The target was a peptidase A2 domain-containing protein, possibly just one domain of it. Its binding site spanned helices, strands and loops, with charged side chains lying among nonpolar ones.

Target sequence: MRITGFFDERFEPPAPFIRTVLKSKNLGLSHRLHLHIDTGASVTIIFDKDIELLGINPEKLKKAERNVGGIGGMVNTYVIEDATLLFRTEDRKIHEEKLRLFVGKHDPTKLSPSEIEIIMRMPSLLGRDIIHRFKLVCDKSEDEIYLESTTPP

Starting minibinder, 77 residues: NLSEEEIYAQFDLDASADVAHVESLRELSDEELIQYFRQFGPNSFELFESLYRANGGDREAAFDEFIAIIRAIAGEQ

Modelled complex:
Amino acid sequence: MRITGFFDERFEPPAPFIRTVLKSKNLGLSHRLHLHIDTGASVTIIFDKDIELLGINPEKLKKAERNVGGIGGMVNTYVIEDATLLFRTEDRKIHEEKLRLFVGKHDPTKLSPSEIEIIMRMPSLLGRDIIHRFKLVCDKSEDEIYLESTTPP
Amino acid sequence: NLSEEEIYAQFDLDASADVAHVESLRELSDEELIQYFRQFGPNSFELFESLYRANGGDREAAFDEFIAIIRAIAGEQ
Repeated sequence: MRITGFFDERFEPPAPFIRTVLKSKNLGLSHRLHLHIDTGASVTIIFDKDIELLGINPEKLKKAERNVGGIGGMVNTYVIEDATLLFRTEDRKIHEEKLRLFVGKHDPTKLSPSEIEIIMRMPSLLGRDIIHRFKLVCDKSEDEIYLESTTPP
Repeated sequence: NLSEEEIYAQFDLDASADVAHVESLRELSDEELIQYFRQFGPNSFELFESLYRANGGDREAAFDEFIAIIRAIAGEQ
């Protein structure tokens, strides 16, 4: 099976992204979520923009065991323990991946207005916790970006 | 919770769903809007308040600009 991403031209150079739907039964959440495919990220994490667009209250979440680096240093990190990412395959089926989804929230009281704008443009990341479950193909010369199953036929 | 059909539809959406959600906030009173942002959107609150002041207290103009920013942020593709 193959899950096709896209290159987002709002980034320079264009950045690889993938469309998902985030589900969490405990949060009553089923919502579109676009993630930057980032092999430099150890974990899949959503940041301030997506926290707010999805209507997630971080105070209802458990704090993570460690924090993640962000603008101005470490960010407060929380966990959605029961998250599922849904992906649409090229043959129009739904593929599910269960994960502990990290939530990285900056404290706006410690930021200037210009820093707040930067943070609200910061993409949420698909990290190696998910990426390594697949074969990643990223070939900008052919305009190709996708995740492919590694299970032999 | 969305039905399976509604979940499939999510994949075809661009920023329009996020915009529709923010448009629904126009109906809130000022007090309700502040409560919403304090619970769910402290960065969005600071941004919206800045737009509100920049527009001389014109709430509708602030929402129009905020919607434009949401379209840009939500990753239209």

All structures and changes in binding described here came from computation, not from experiment. Each trial mutated the best binder so far, called the parent sequence, and was judged against it. Mutated positions always belong to the binder, and the residues they contacted belong to the target.

Trial 1 made N43→L in the binder's fourth helix. The starting design had no reliable placement on the target, so the asparagine's contacts were unknown. The mutant scored above the start and became the parent sequence. The leucine settled among target D48, P108, I116, I119 and M120, while its backbone hydrogen-bonded to E52. Filling this largely nonpolar pocket probably gave the binder an anchor.

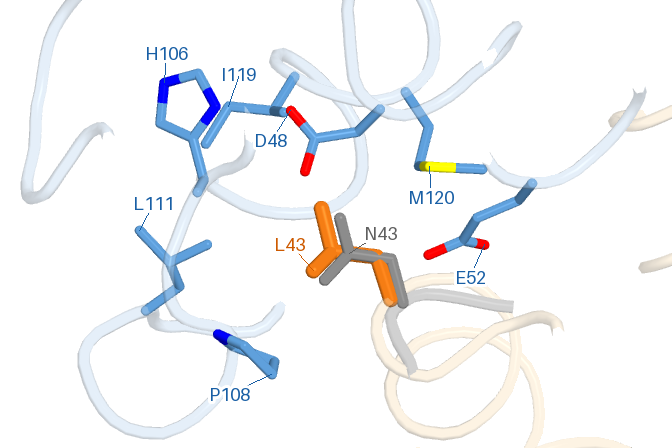
N43→L, with the old side chain in gray, the new one in orange, and target residues including D48, P108, I119 and M120 in blue. The close-ups each come from a single predicted structure, whose polar contacts are dashed; the description keeps to bonds found in a majority of the models.

Trial 2 changed the neighboring residue with P42→V, where proline had only grazed target E52, K105 and P108. The mutation was predicted to be damaging and was dropped. The binder could no longer be placed with confidence, perhaps because proline's rigid backbone had helped shape the start of helix 4.

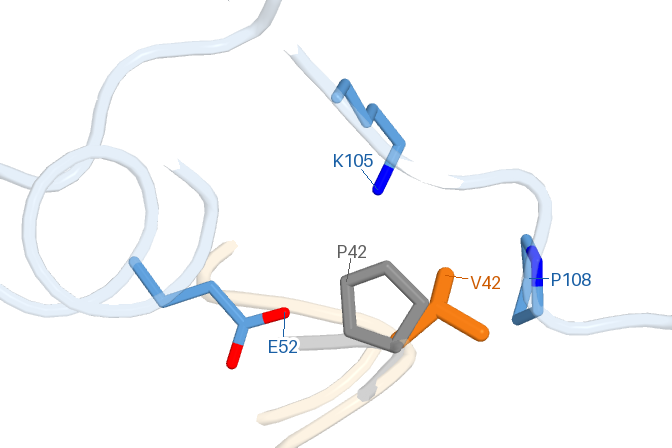
P42→V beside target E52, K105 and P108.

Trial 3 combined L13→E in a loop with I70→W in helix 5. The leucine had brushed target R32, and the isoleucine had no consistent partner. This pair scored far above the parent sequence, and both mutations were carried forward. E13 formed a salt bridge with R32, while W70 lay against K49, E52, L53 and M120. Binder Y36 and F40 also gained contacts, though some backbone hydrogen bonds were lost elsewhere. Charge pairing and a broad aromatic surface could each have helped, but their contributions were not separated.

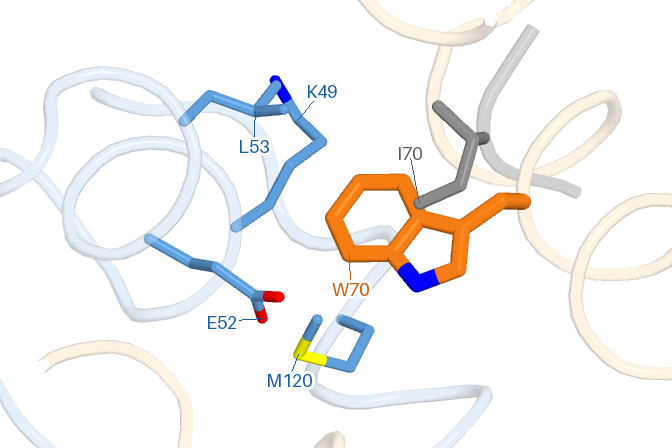
I70→W with target K49, E52, L53 and M120.

In trial 4, Y8→Q in helix 1 accompanied W70→H. The tyrosine had rested on target R88, R92 and I94, and the tryptophan on the patch around L53. The variant scored level with the parent sequence and was not adopted. Q8 kept a hydrogen bond to the R92 backbone and added one to R88, whereas H70 hardly reached M120. New polar contacts, including a salt bridge from binder D12 to target R92, may have offset the lost packing.

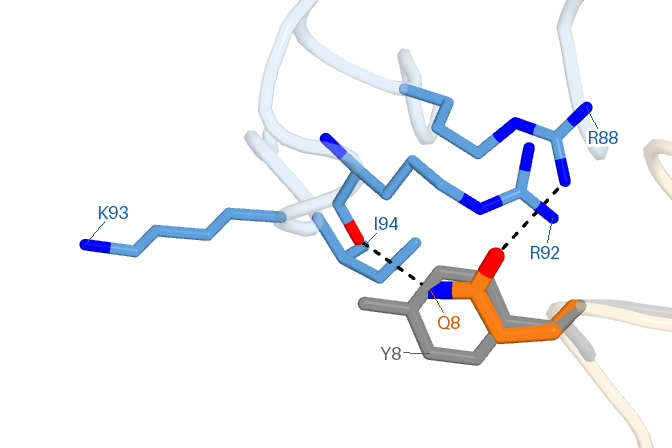
Y8→Q near target R88, R92 and I94.

Trial 5 paired E13→L with Q39→E in helix 3. E13 had formed a salt bridge with target R32, and Q39 had skimmed I56, N57 and P58. The mutations were predicted to be tolerated, without gain, so the parent sequence stayed. L13 gave up the salt bridge, while E39 moved against N57. Either a loss and a gain cancelled, or neither mattered much.

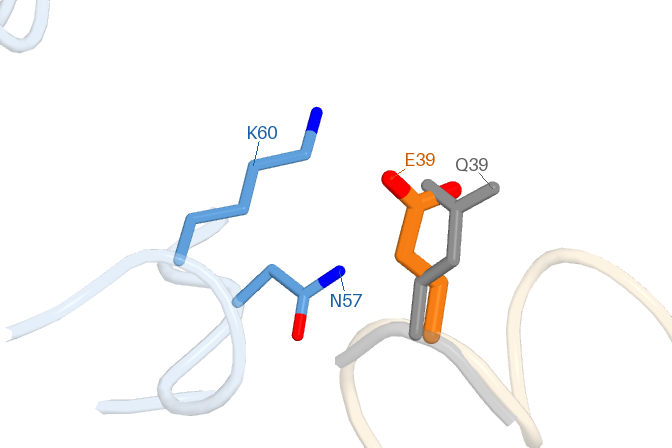
Q39→E with target N57 and K60.

Trial 6 introduced Q10→D in helix 1 and Q39→L. Q10 had leaned on target V21 and hydrogen-bonded to both the side chain and backbone of S30, whereas Q39 was only loosely engaged near N57. The result scored far below the parent sequence. Both new residues made only glancing contacts. Aspartate is shorter than glutamine and lacks its hydrogen-bond-donating amide, which plausibly explained the loss at S30, although the leucine may have shared the blame.

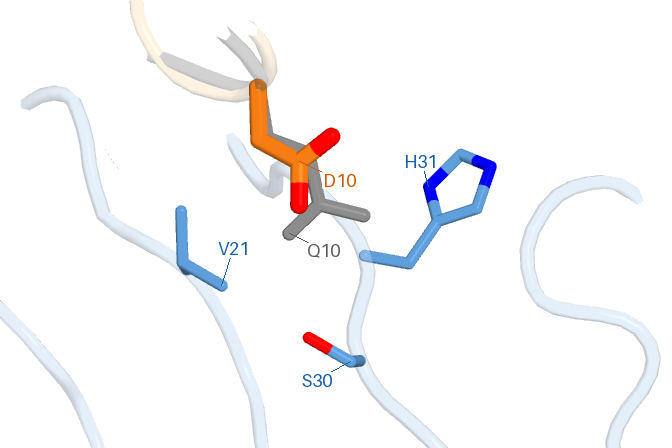
Q10→D beside target V21, S30 and H31.

Trial 7 tested D18→L in helix 2 with F40→M in helix 3. The aspartate had paired with target R32 and touched L53, and the phenylalanine had covered the loop of G55, I56 and N57. Together they were predicted to be severely damaging. L18 could not form the salt bridge, and M40 left the loop, retaining only a faint contact with E52. Either loss could have been costly.

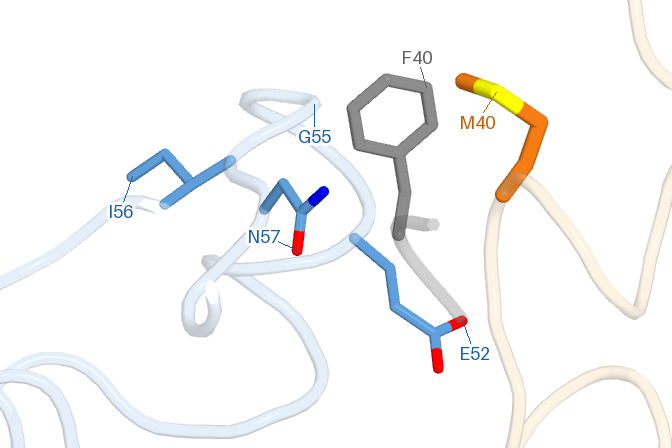
F40→M with target E52, G55, I56 and N57.

Trial 8 brought together P42→R and the loop mutation G75→D. In this parent sequence the proline sat against target K105 and P108, while the glycine lay at the fringe of R10. The variant scored far lower. R42 found a salt bridge with E59 but also put its positive charge near K105, and D75 gained nothing. Charge repulsion, or the loss of the distinctive backbone preferences of proline and glycine, may have outweighed the new bridge.

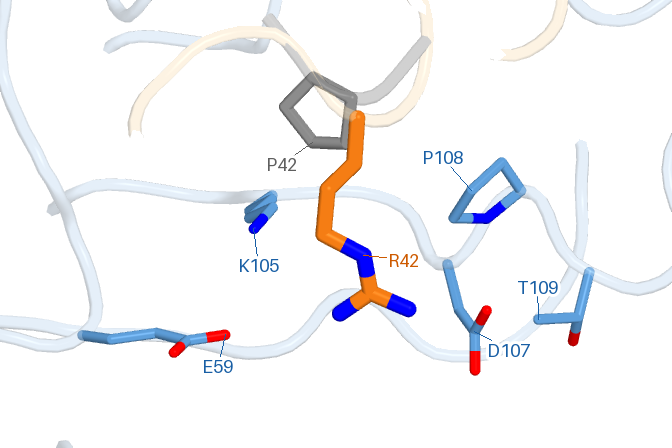
P42→R among target E59, K105 and P108.

In trial 9, P42→E was joined by I73→W in helix 5. The proline had contacted target K105 and P108, and the isoleucine K49 and M120. This combination scored below the parent sequence. Yet E42 formed a salt bridge with K105, and W73 extended its reach to E117 and R121, as binder I69 lost contact with E117. The contacts did not readily explain the decline, though proline had again been removed.

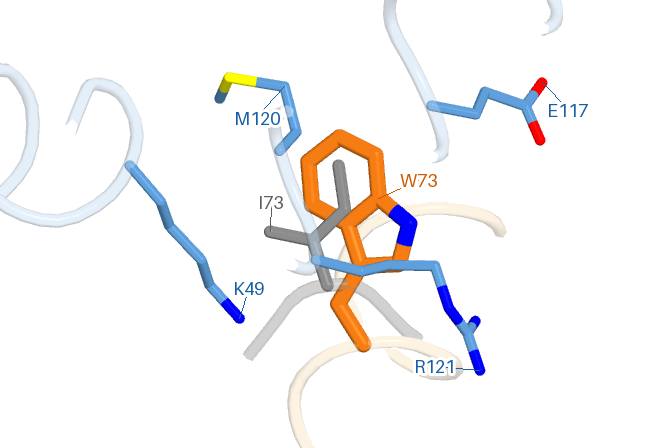
I73→W with target K49, E117, M120 and R121.

Trial 10 made D12→N in helix 1 and F40→R. D12 had held a salt bridge to target R88, and F40 had lain along G55, I56 and N57. The predicted effect was strongly damaging. N12 managed only a hydrogen bond to R88, and R40 touched G55 and bonded to the E52 backbone but let go of I56 and N57. These hydrogen bonds were apparently poor substitutes for a charge pair and a well-seated ring.

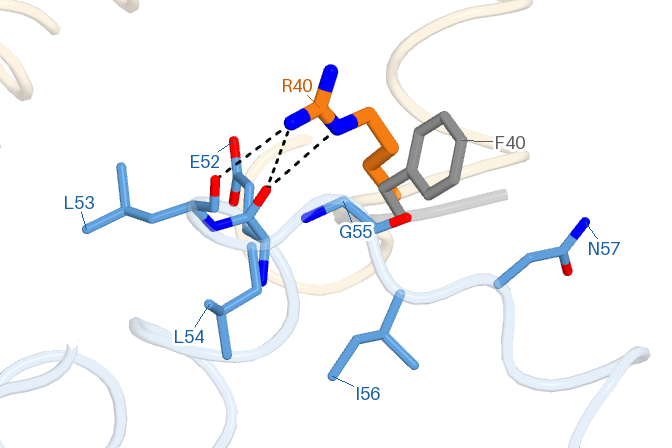
F40→R alongside target E52, G55, I56 and N57.

Trial 11 coupled Y36→N in helix 3 with L43→F. The tyrosine had touched and hydrogen-bonded to target E52, and the leucine had occupied the pocket around I119. The pair scored far below the parent sequence. N36 had no lasting contact, whereas F43 kept the leucine's partners and added H106. Losing the tyrosine may have hurt, or the larger ring may have shifted the binder, since its L2, I7 and F40 all lost contacts.

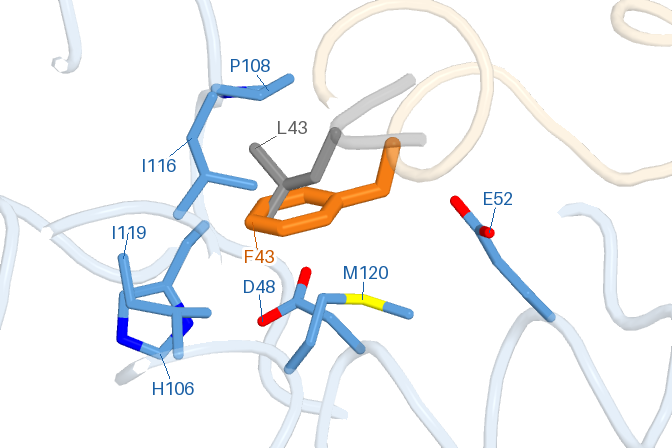
L43→F among target D48, H106, P108, I116, I119 and M120.

Trial 12 revisited Q39→E, now with the loop mutation G41→M. The glutamine had made light contact around target N57, as had the glycine with E52. These mutations were predicted to be advantageous, and both entered the parent sequence. E39 met N57 and formed a salt bridge with K60, while M41 rested on E52. The backbones of binder L43 and S44 regained hydrogen bonds to E52, which binder Y36 released. Because Q39→E had brought no net gain in trial 5, the benefit may have depended on the methionine or on retaining E13.

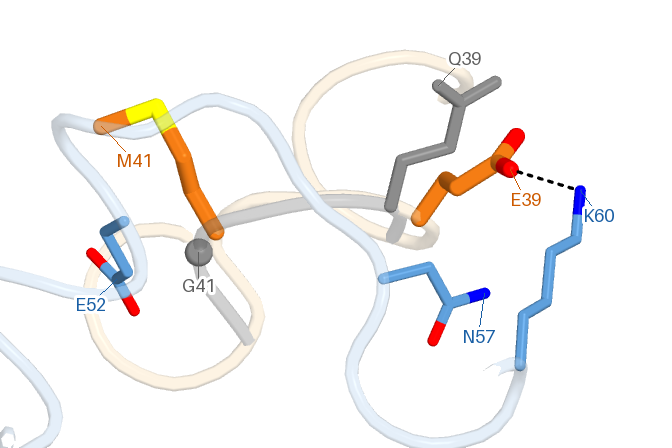
Q39→E and G41→M with target E52, N57 and K60.

Trial 13 tried F11→L in helix 1 and A74→V in helix 5. The phenylalanine had nestled against target T20, V21, L86, F87 and R88, and the alanine had just reached R10. The variant scored about even with the parent sequence and was set aside. L11 retained T20, V21 and R88, and the V74 backbone hydrogen-bonded to R10. A smaller nonpolar residue seemed adequate at position 11, at least in this pairing.

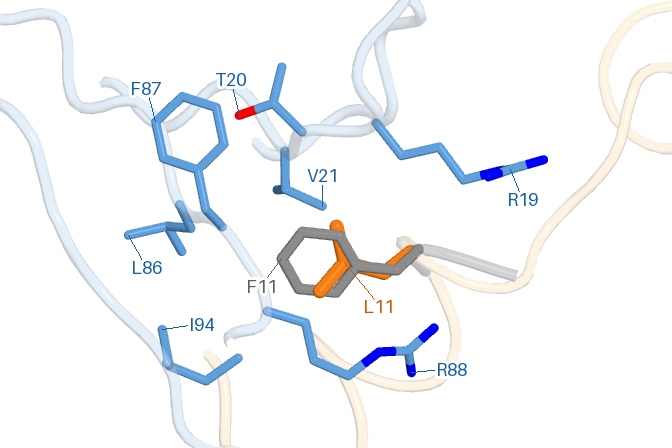
F11→L beside target T20, V21, L86, F87 and R88.

Trial 14 combined E39→Q with F40→R. The glutamate had engaged target N57 and K60, next to the phenylalanine on G55, I56 and N57. The outcome fell far below the parent sequence. Q39 lost the salt bridge, and R40 held only G55, with a hydrogen bond to its backbone. This added to the suspicion that the loop suited a flat aromatic ring, although F40 had not been mutated alone.

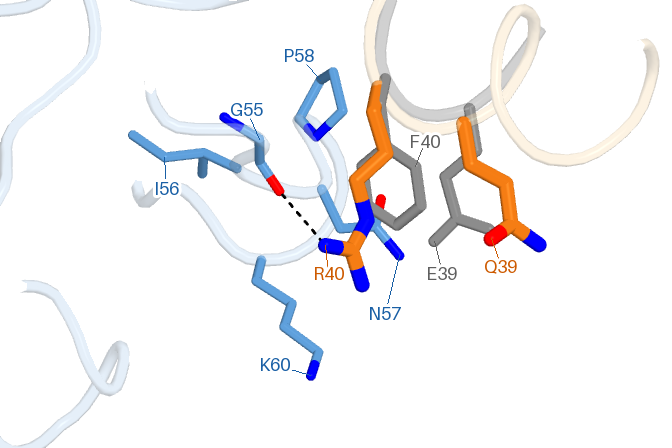
F40→R and E39→Q near target G55, I56, N57 and K60.

Trial 15 made the single mutation A74→W, replacing an alanine in marginal contact with target R10. It was predicted to be highly damaging. The tryptophan reached K49, D50 and L53, but binder W70 lost K49, binder I69 lost E117, and binder F40 lost I56. The bulky ring probably competed for surface that W70 already used and unsettled the surrounding interface.

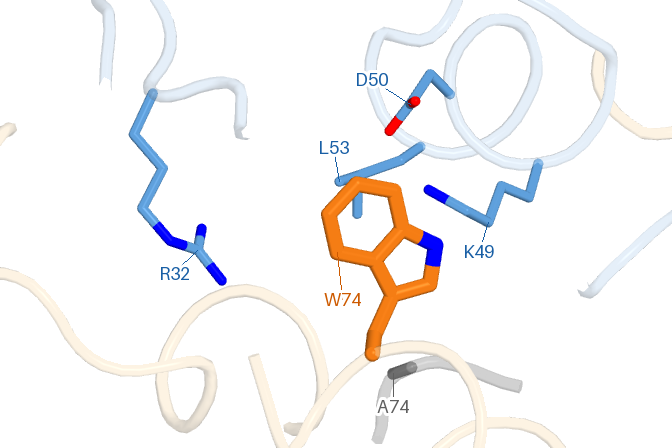
A74→W with target K49, D50 and L53.

In trial 16, Y8→N came with L43→Q. The tyrosine had lain against target R88, R92 and I94, and the leucine against D48, P108, I116, I119 and M120. The pair was predicted to be tolerated but no better, leaving the parent sequence in place. N8 hydrogen-bonded to R88, and Q43 preserved most of the pocket contacts while bonding to D48 and the H106 backbone. The pocket thus seemed to accept a polar side chain long enough to fill it and find hydrogen-bond partners.

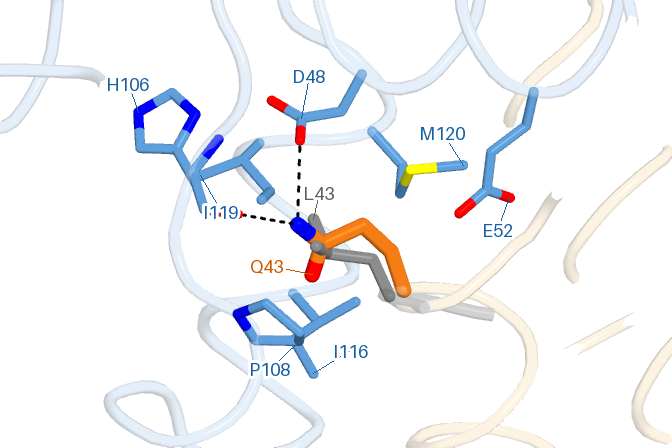
L43→Q among target D48, E52, H106, P108, I119 and M120.

Trial 17 made F11→G and E13→D. F11 had covered the target strands around V21 and L86, and E13 now contacted R32 through a backbone hydrogen bond. This variant scored below the parent sequence. G11 merely brushed R19 and H34, D13 had no stable partner, and binder Q10 lost its hold on target S30. Glycine likely left the patch uncovered and loosened helix 1, though the aspartate could also have contributed.

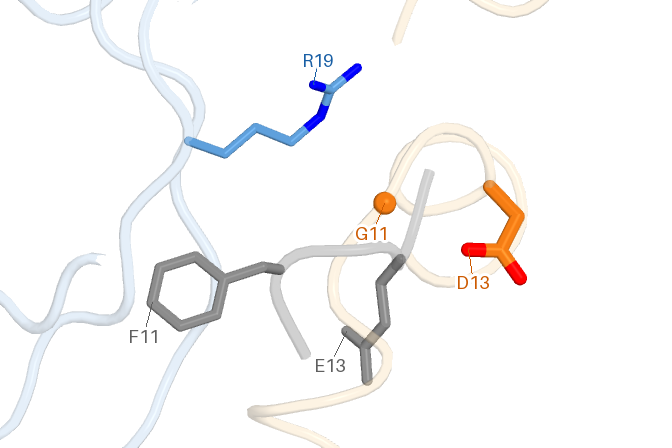
F11→G and E13→D near target R19, with the old binder superimposed on the new pose.

Trial 18 tested D18→G alone, at the aspartate that paired with target R32 and touched L53. The mutant scored far below the parent sequence. Glycine kept only a trace of the L53 contact, and no contacts changed elsewhere. Since leucine here had also accompanied a large drop, the missing salt bridge was the likeliest cause, possibly compounded by glycine's weak tendency to form helices.

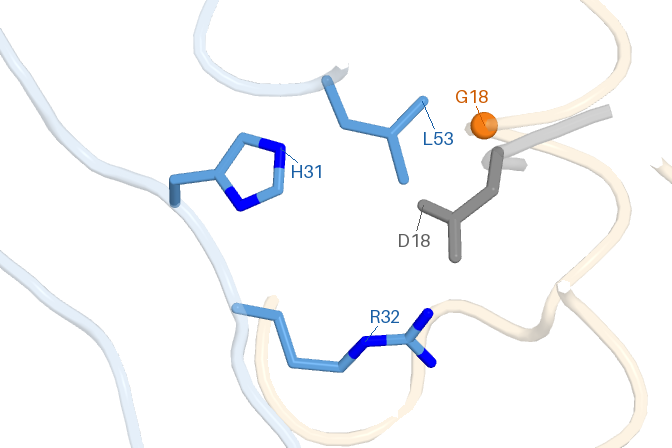
D18→G with target H31, R32 and L53.

The best design overall came from trial 12 and carried L13→E, Q39→E, G41→M, N43→L and I70→W. It scored far above the start and had a confidently predicted interface.

Final sequence: NLSEEEIYAQFDEDASADVAHVESLRELSDEELIQYFREFMPLSFELFESLYRANGGDREAAFDEFIAIWRAIAGEQ

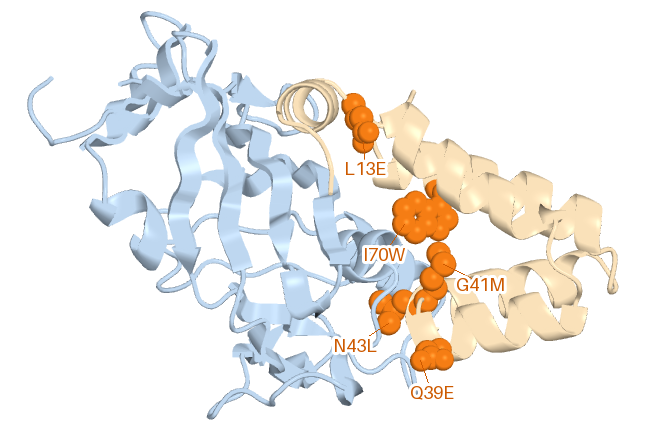
The whole final complex, with the target in pale blue, the binder in pale orange, and side chains that differ from the start as orange spheres.

The predictions favored a binder that filled the target pocket around P108, I119 and M120 from position 43, with leucine or, in one paired trial, glutamine. They also favored aspartate at 18 facing target R32, and proline at 42. Single mutations supported the importance of each of these positions. With less certainty, paired mutations pointed to phenylalanine at 40 over the target's G55 to N57 loop, glutamine at 10 for target S30, and a sizeable nonpolar residue at 11. Glutamate at 39 with methionine at 41 was favored as a pair, as was glutamate at 13 with tryptophan at 70, although positions 13 and 70, like 8, accepted substitutes in some combinations.

The predictions disfavored stripping contact residues down to glycine, placing arginine at 40 or 42, and crowding helix 5 with another tryptophan at 74 or possibly 73. On this target, a new contact was expected to help only when the main anchors around it stayed in place.